# An antibody interface with FlbD, residue by residue

The starting design is an antibody Fv set against flagellar protein FlbD from an Armatimonadota bacterium. All structures and binding effects here are computed; none has been measured.

Target: MIKLTLFNDADVIVNADLIEFVERTPDTLVSLTTGKKVMVKESVEDVINKVISYRRLVAKNHRLFGPRGKNYSKTSVRGFGTWT

Starting design: VH: QVQLVQSGAEVKKPGASVKVSCKASGYTFTNSSIHWVRQAPGQGLEWMGYILPEIGYSNYHQNFKDRVTMTRDTSISTAYMELSRLRSDDTAVYYCARSETGLRSSNALDPWGQGTTVTVSS VL: DIVMSQSPSSLSASVGDRVTITCKSSQSIYLSFDKVNYLAWYQQKPGKSPKLLIYWASKLESGVPDRFSGSGSGTDFTLTISSLQPEDFATYYCQQSKSRFTFGQGTKLEIK

Here is the predicted structure of the unmutated complex.
Amino acid sequence: MIKLTLFNDADVIVNADLIEFVERTPDTLVSLTTGKKVMVKESVEDVINKVISYRRLVAKNHRLFGPRGKNYSKTSVRGFGTWT
Amino acid sequence: QVQLVQSGAEVKKPGASVKVSCKASGYTFTNSSIHWVRQAPGQGLEWMGYILPEIGYSNYHQNFKDRVTMTRDTSISTAYMELSRLRSDDTAVYYCARSETGLRSSNALDPWGQGTTVTVSS
Amino acid sequence: DIVMSQSPSSLSASVGDRVTITCKSSQSIYLSFDKVNYLAWYQQKPGKSPKLLIYWASKLESGVPDRFSGSGSGTDFTLTISSLQPEDFATYYCQQSKSRFTFGQGTKLEIK
């Protein structure tokens, strides 16, 4: 999830995994895979950098849980467990 | 063929308003932005602002933001520019021009409308 | 606003001449993410709408003669006409499209 700023100065939380296009109109238009389109105050570069930062956070948490492939005890649901 | 066709010439008195239309054909109207540019007699080009027809978003140059309104009607592929509280120095040719948006956008203005002459005289 | 300054404001030339017009921006219009300069060149003849010649500083628009070329990067740009033709006598504008479009003041090219 990333925070973006609308032209009415309201904040919006956007699911970065749903961003399909980021365009210069010359302003920044963010298009979601759902068909929703929002104009944001951030530059195209700022939006991309926020997505990169989000991806790095997701990748860091993914390494903590490890890849799926083996079962662990069901009592270790908060630790490294089996995923399917 | 892509073209933009503007409304005819206007003669106005100071303090009046003018509304210029720009009808698009030959492309998907909602896949581009429409920019408005004016040119006073013997002068250069002055960007006024733009509209993004798909969502109705517009952004104006600070010199015009208090007097200009840009709108569109997507059902007839037409953009509009309205300038209020006209002054004699608003006498100019007013152009609409397309800039493509999306993955293949160059952000350049092509094509331009034929221009609309607005004369403001007392 | 990004200010665009053209030089010269006018020039006289003969058919067959090589002509160069310069354009300077008050700040860089190169975007490293896109790897392009957001600069366009337009030709305008009296009583006519501007016509796009060049975009991204150096890309020739379809249907524009190859005697027109553009070069430069960052803040310094040039339009070159390699062998001037009678139909090239016009006013030329540069324009940045990086942020809230601005135009140079124009360069009037006259026949000598």
């Amino acid at each position: 999830m990333i925070k973006l700023t609308l032209f009415n100065d309201a904040d919006v939380i956007v699911n970065a995994d749903l961003i399909e296009f980021v365009e210069r109109t010359p302003d920044t238009l963010v298009s979601l895979t759902t068909g929703k389109k929002v104009m944001v105050k951030e530059s195209v570069e700022d939006v991309i950098n926020k997505v990169i930062s989000y991806r790095r956070l997701v990748a860091k948490n993914h390494r903590l849980f490890g890849p799926r492939g083996k079962n662990y005890s069901k009592t270790s649901v908060r630790g490294f467990g089996t995923w399917t | 063929q892509v073209q933009l066709v503007q409304s005819g010439a206007e003669v106005k008195k100071p303090g009046a308003s003018v509304k210029v239309s720009c009808k698009a054909s030959g492309y998907t109207f909602t896949n581009s932005s429409i920019h408005w540019v004016r040119q006073a007699p013997g002068q250069g080009l002055e960007w006024m602002g733009y509209i993004l027809p798909e969502i109705g978003y517009s952004n104006y140059h600070q010199n015009f933001k208090d007097r200009v309104t840009m709108t569109r009607d997507t059902s007839i592929s037409t953009a509009y520019m309205e300038l209020s509280r006209l002054r004699s120095d608003d006498t100019a040719v007013y152009y609409c021009a397309r800039s493509e948006t999306g993955l293949r956008s160059s952000n350049a203005l092509d094509p331009w409308g034929q221009g609309t002459t607005v004369t403001v005289s007392s | 606003d990004i200010v665009m300054s053209q030089s010269p404001s006018s020039l006289s030339a003969s058919v067959g001449d090589r002509v160069t017009i310069t354009c300077k921006s008050s700040q860089s219009i190169y975007l490293s993410f896109d790897k392009v300069n957001y600069l366009a060149w337009y030709q305008q003849k009296p009583g006519k709408s501007p016509k796009l010649l060049i975009y991204w500083a150096s890309k020739l628009e379809s249907g524009v003669p190859d005697r027109f070329s553009g070069s430069g990067s960052g803040t310094d740009f040039t339009l070159t006409i390699s062998s001037l033709q009678p139909e090239d006598f016009a006013t030329y504008y540069c324009q940045q499209s990086k942020s809230r479009f601005t135009f140079g003041q124009g360069t009037k090219l006259e026949i000598k």

Binder residues carry H: or L: for the heavy or light chain, and target residues have no prefix. Numbering is sequential along each chain.

The heavy chain's CDR-H2 covers the target's Thr25–Pro26–Asp27 loop and reaches the strand residues Lys37 and Met39, while CDR-H3 meets Glu23. From the light chain, CDR-L3 rests on Pro26, and CDR-L1 spans Arg24 and the helix residue Ile48.

Each trial modifies the best design so far, called the template. Substitutions carry forward only when they bring a predicted gain.

## CDR-H2 and the target loop

What do H:Tyr50→Asn and H:Ile55→Arg do together? The tyrosine lies along Thr25, Pro26 and Asp27, hydrogen bonding to Thr25 and Asp27. The isoleucine touches Lys37 and Met39.

Result: A large predicted loss. The complex cannot be placed reliably, so its contacts are unknown. Losing the ring and putting a positive charge near Lys37 are both plausible causes.

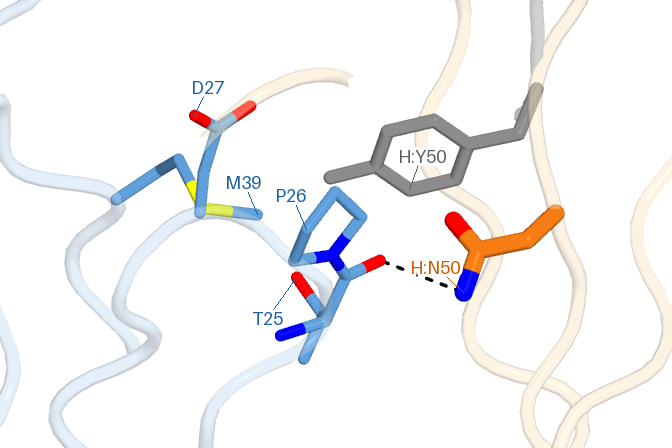
H:Tyr50→Asn beside Thr25, Pro26 and Asp27, with the old side chain gray, the new one orange and target residues blue. In every panel, a dashed line is a polar contact in that particular model; some don't hold up in repeat predictions, and the text doesn't count them.

How do H:Tyr50→Ile and H:Ile55→Asp fare against the same loop and strand?

Result: The calculation strongly disfavors them, again without a dependable binding geometry. Isoleucine cannot supply tyrosine's side-chain hydrogen bonds, and aspartate may suit nonpolar Met39 poorly, but the effects cannot be separated.

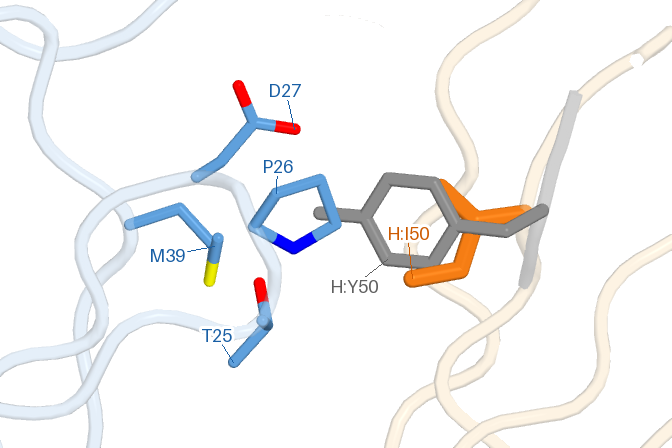
H:Tyr50→Ile, laid onto the template's pose, near Thr25, Pro26 and Asp27.

What if H:Tyr50→Met faces the loop and H:Ile55→Val the strand?

Result: This pair gives a predicted loss. Valine still reaches Lys37 and Met39, whereas methionine touches only Thr25 and makes no hydrogen bonds. That suggests position 50 is responsible, though the trial does not isolate it.

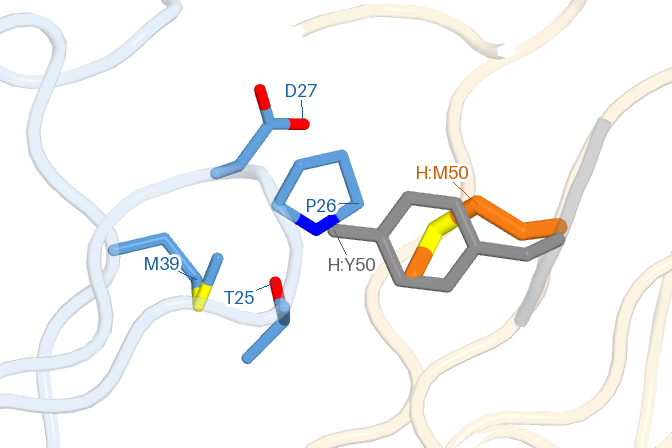
H:Tyr50→Met with Thr25, Pro26, Asp27 and Met39.

## Around Glu23 and Arg24

Does H:Leu103→Ile matter, where the leucine just grazes Phe21?

Result: Predicted binding is about the same. Isoleucine brushes Phe21 and Glu23, probably too lightly for its different branching to count.

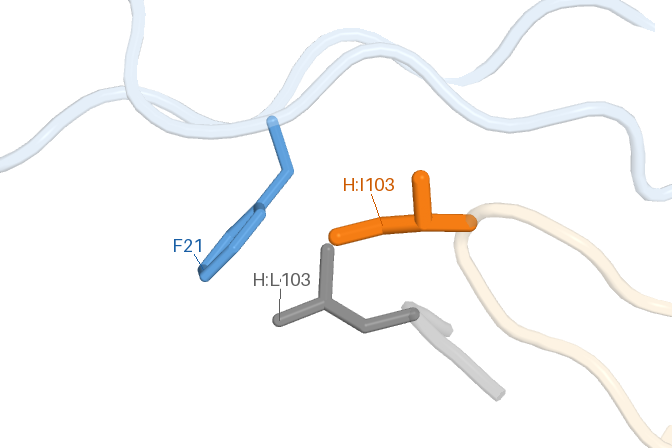
H:Leu103→Ile next to Phe21.

What follows from L:Ser32→Pro with L:Asp34→Glu? The serine has no lasting target contact, and the aspartate forms a salt bridge with Arg24.

Result: A predicted gain, and both substitutions enter the template. Glutamate keeps the salt bridge, despite lying near the similarly charged Glu45. Elsewhere, H:Leu52 picks up Met39 and H:Thr101 leaves Thr25. Proline makes no persistent contact but may stiffen CDR-L1, while the longer acid may reach Arg24 more comfortably. Either could be responsible.

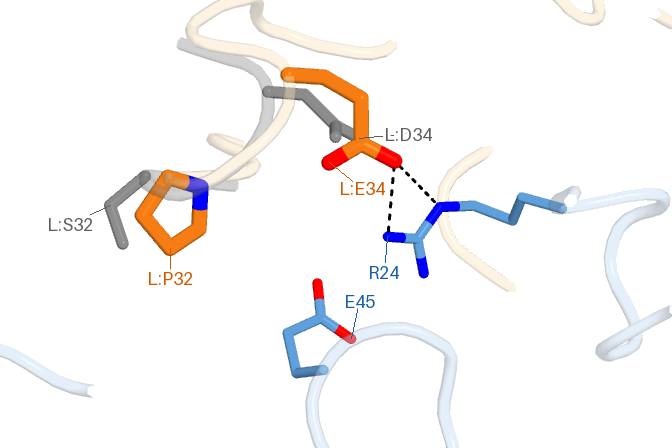
L:Ser32→Pro and L:Asp34→Glu with Arg24 and Glu45.

## The heavy-chain face, from Glu23 to Met39

How does the interface respond to H:His35→Thr and H:Leu52→Gln? The histidine skims Thr25 and Pro26, and the leucine sits against Thr25 and Met39.

Result: The predicted loss is large. Neither new residue stays in contact with the target. Polar glutamine may be a poor replacement for leucine's hydrophobic surface, and the smaller threonine may leave a gap by the loop.

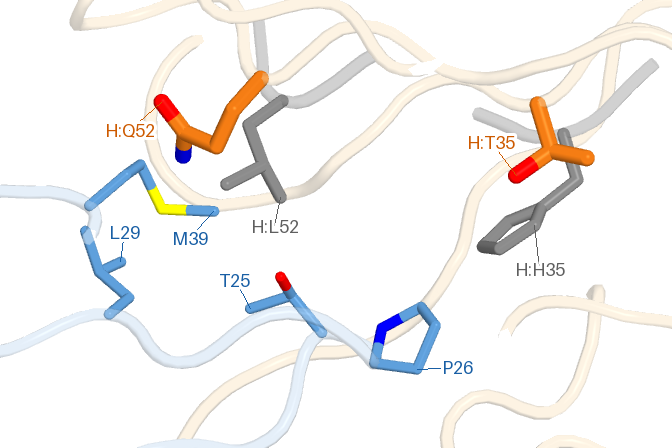
H:His35→Thr and H:Leu52→Gln near Thr25, Pro26, Leu29 and Met39.

What does H:Gly102→Glu change, given that the glycine's backbone hydrogen bonds to Glu23?

Result: The calculation is essentially indifferent. The hydrogen bond disappears and glutamate only grazes Glu23. The contacts do not explain why this costs so little.

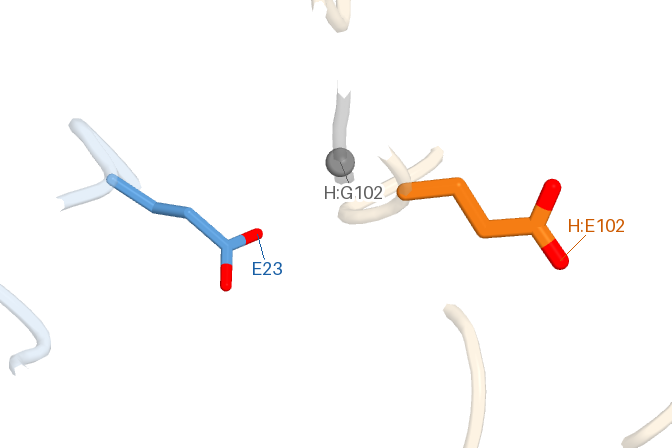
H:Gly102→Glu beside Glu23.

What happens when H:Tyr57→Phe removes a hydroxyl? In the template, this tyrosine hydrogen bonds to Asp27 and leans on Asp27 and Met39.

Result: The substitution is favored by the calculation and joins the template. Phenylalanine gives up the hydrogen bond but nestles against Phe7 as well as Asp27 and Met39, while H:Leu52 loses Met39. A nonpolar ring probably suits the patch formed by Phe7 and Met39, and Asp27 has other polar partners.

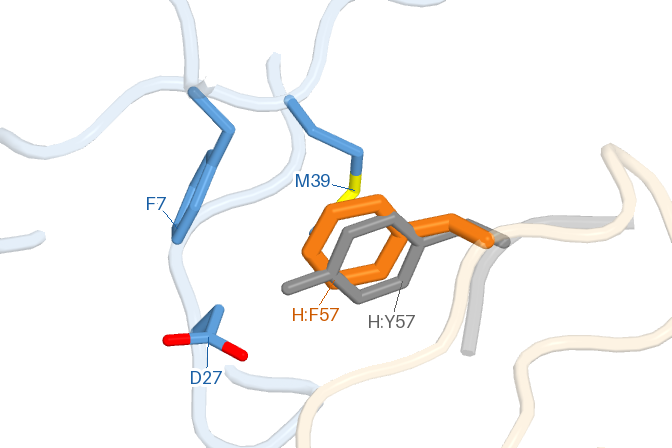
H:Tyr57→Phe among Phe7, Asp27 and Met39.

What comes of combining H:Thr101→Val with L:Phe101→Tyr? The threonine lightly touches Glu23, and the phenylalanine rests on Pro26.

Result: No appreciable change is predicted. Valine settles against Glu23 and Thr25, and tyrosine keeps the Pro26 contact, suggesting that either ring can serve there.

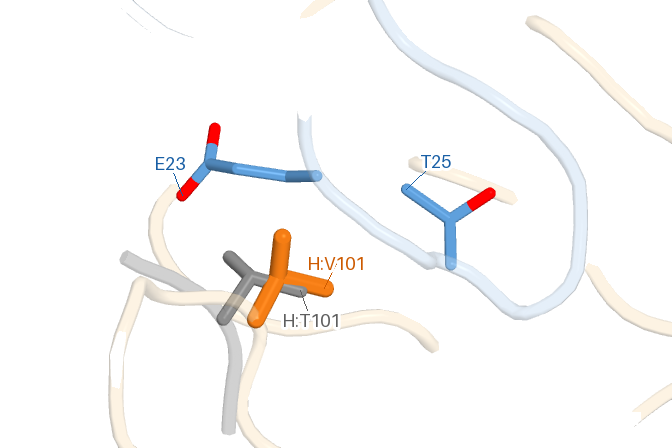
H:Thr101→Val, from the paired substitutions, with Glu23 and Thr25.

And what does H:Thr101→Val do alone, replacing that same glancing contact with Glu23?

Result: It also comes out level with the template. Valine again meets Glu23 and Thr25, so added contact need not improve predicted binding. The light-chain tyrosine was probably not masking a gain.

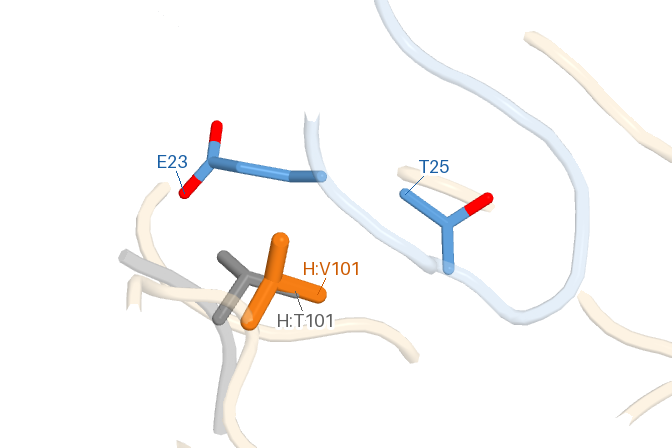
H:Thr101→Val alone, with Glu23 and Thr25.

## Opposite Asp27

What does a positive charge do through H:Tyr50→Lys? The tyrosine covers the target loop, hydrogen bonding to Thr25 and to both the side chain and backbone of Asp27.

Result: Lysine is heavily disfavored by the calculation. It forms a salt bridge with Asp27 and hydrogen bonds to Thr25, but loses Pro26 and the Asp27 backbone. The charge pair apparently cannot repay the loss of a broad, rigid ring and the cost of stripping water from lysine.

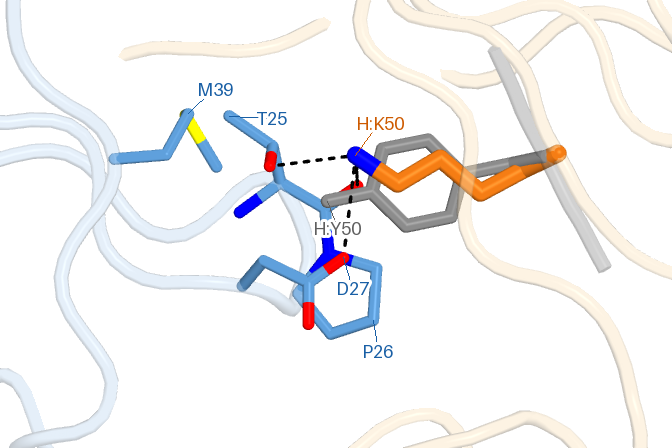
H:Tyr50→Lys facing Thr25, Pro26 and Asp27.

How does H:Tyr50→His, a smaller polar ring, handle those same loop contacts?

Result: It brings a predicted loss. Histidine retains Pro26 and a hydrogen bond to Asp27, but not Thr25. H:Gly102 and H:Asn107 gain contacts with Arg24, while H:Ile55 loses Lys37 and L:Leu31 loses Arg24. The shorter ring seems to do only part of tyrosine's job, shifting the surrounding interface.

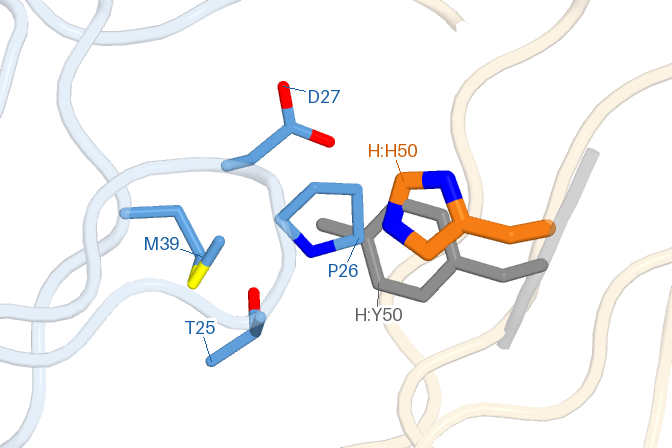
H:Tyr50→His facing Thr25, Pro26 and Asp27.

## Where the chains meet Arg24 and Pro26

What is the effect of L:Tyr38→Asp, where the tyrosine lies against Arg24?

Result: Predicted binding holds roughly steady. Aspartate makes no lasting target contact, but H:Leu103 now presses on Phe21 and L:Pro32 on Glu45. These changes may offset one another.

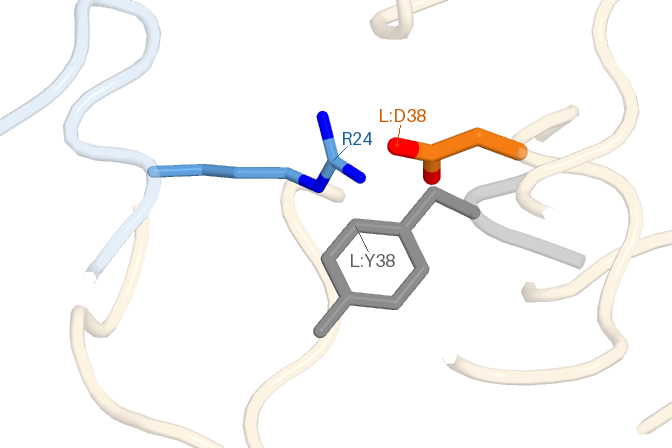
L:Tyr38→Asp beside Arg24.

How do the larger side chains of H:His35→Tyr and L:Ser99→Leu fare? In this template the histidine sits against Pro26, which the serine only brushes.

Result: The calculation disfavors the pair. Tyrosine keeps the Pro26 contact, and leucine finds no stable partner on the target. H:Tyr50 loses its hydrogen bond to Thr25 and H:Phe57 slips off Asp27, so extra bulk at either position may displace the loop.

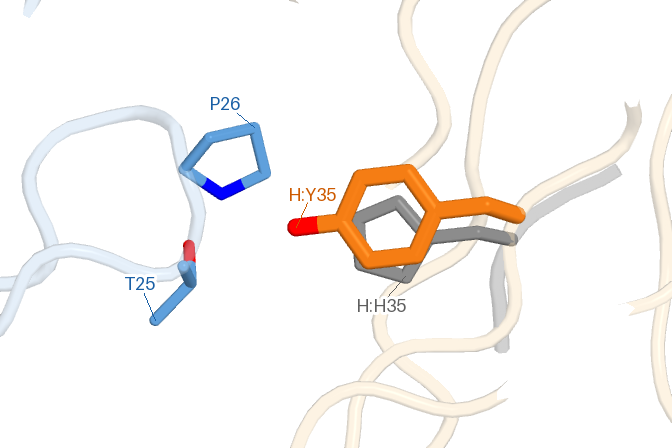
H:His35→Tyr with Thr25 and Pro26.

What if L:Tyr38→Ala replaces the ring against Arg24 with a methyl group?

Result: A predicted gain, making this the new template. Alanine itself stays clear of the target, but H:Asn107 hydrogen bonds to the Arg24 backbone, H:Leu52 regains Met39, and L:Pro32 meets Glu45. Removing the ring may let neighboring loops settle closer. Aspartate also frees space, but the cost of burying its charge may cancel the benefit.

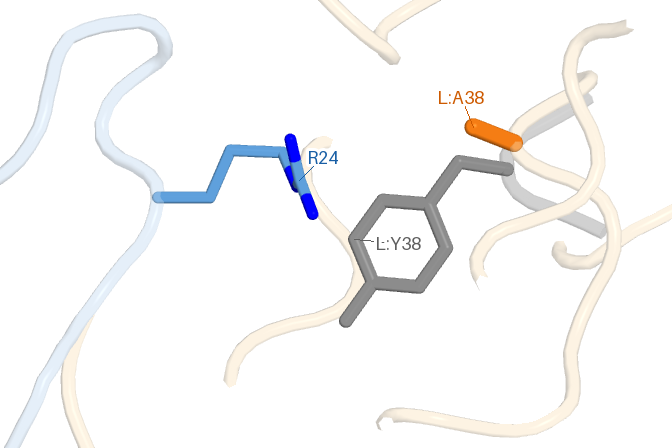
L:Tyr38→Ala beside Arg24.

Does L:Arg100→Lys make a difference, where the arginine only skims Pro26?

Result: The prediction is effectively unchanged, so arginine stays. Lysine grazes Pro26 too, and H:Asn59 fits more closely against Asp27. Exchanging like charges at so light a contact probably matters little.

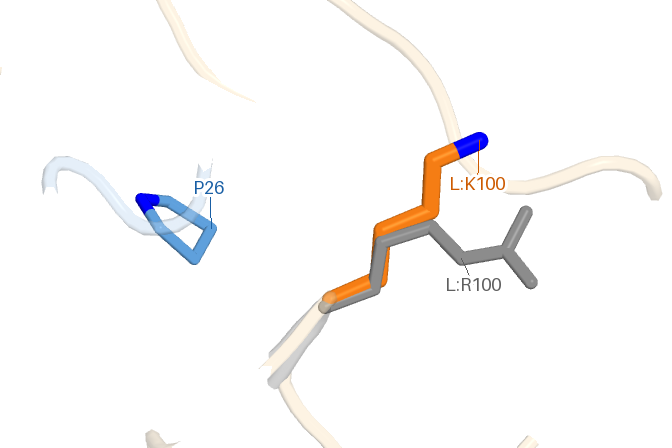
L:Arg100→Lys near Pro26.

## What FlbD wants from a binder

The best design carries L:Ser32→Pro, L:Asp34→Glu, H:Tyr57→Phe and L:Tyr38→Ala. It shows a large predicted gain over the start, with a confidently modelled interface.

Final design: VH: QVQLVQSGAEVKKPGASVKVSCKASGYTFTNSSIHWVRQAPGQGLEWMGYILPEIGFSNYHQNFKDRVTMTRDTSISTAYMELSRLRSDDTAVYYCARSETGLRSSNALDPWGQGTTVTVSS VL: DIVMSQSPSSLSASVGDRVTITCKSSQSIYLPFEKVNALAWYQQKPGKSPKLLIYWASKLESGVPDRFSGSGSGTDFTLTISSLQPEDFATYYCQQSKSRFTFGQGTKLEIK

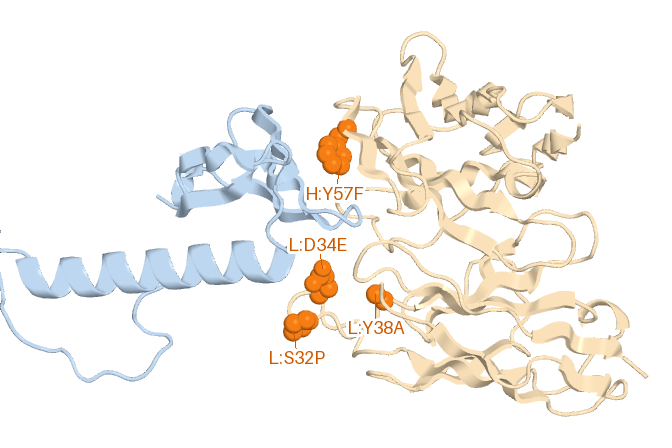
The final complex, with the target pale blue, the binder pale orange and the changed side chains as orange spheres.

At the Thr25–Asp27 loop, the predictions favor H:Tyr50, which combines a broad ring with a hydrogen-bonding hydroxyl. H:Asn59 supports it at Asp27, as does an aromatic residue at L:101 against Pro26. Around Phe7 and Met39 they favor nonpolar side chains, as in H:Leu52, H:Ile55 and H:Phe57, though only position 57 was changed alone. H:Glu54, never varied, pairs with Lys37.

Near Arg24, the favored arrangement is a small, uncharged residue at L:38, with proline at L:32 and a salt-bridging glutamate at L:34 taken together.

The predictions argue against replacing H:Tyr50, even to gain a salt bridge. Less conclusively, the paired trials warn against a polar residue at H:52, a charge at H:55, resizing H:35 or enlarging L:99.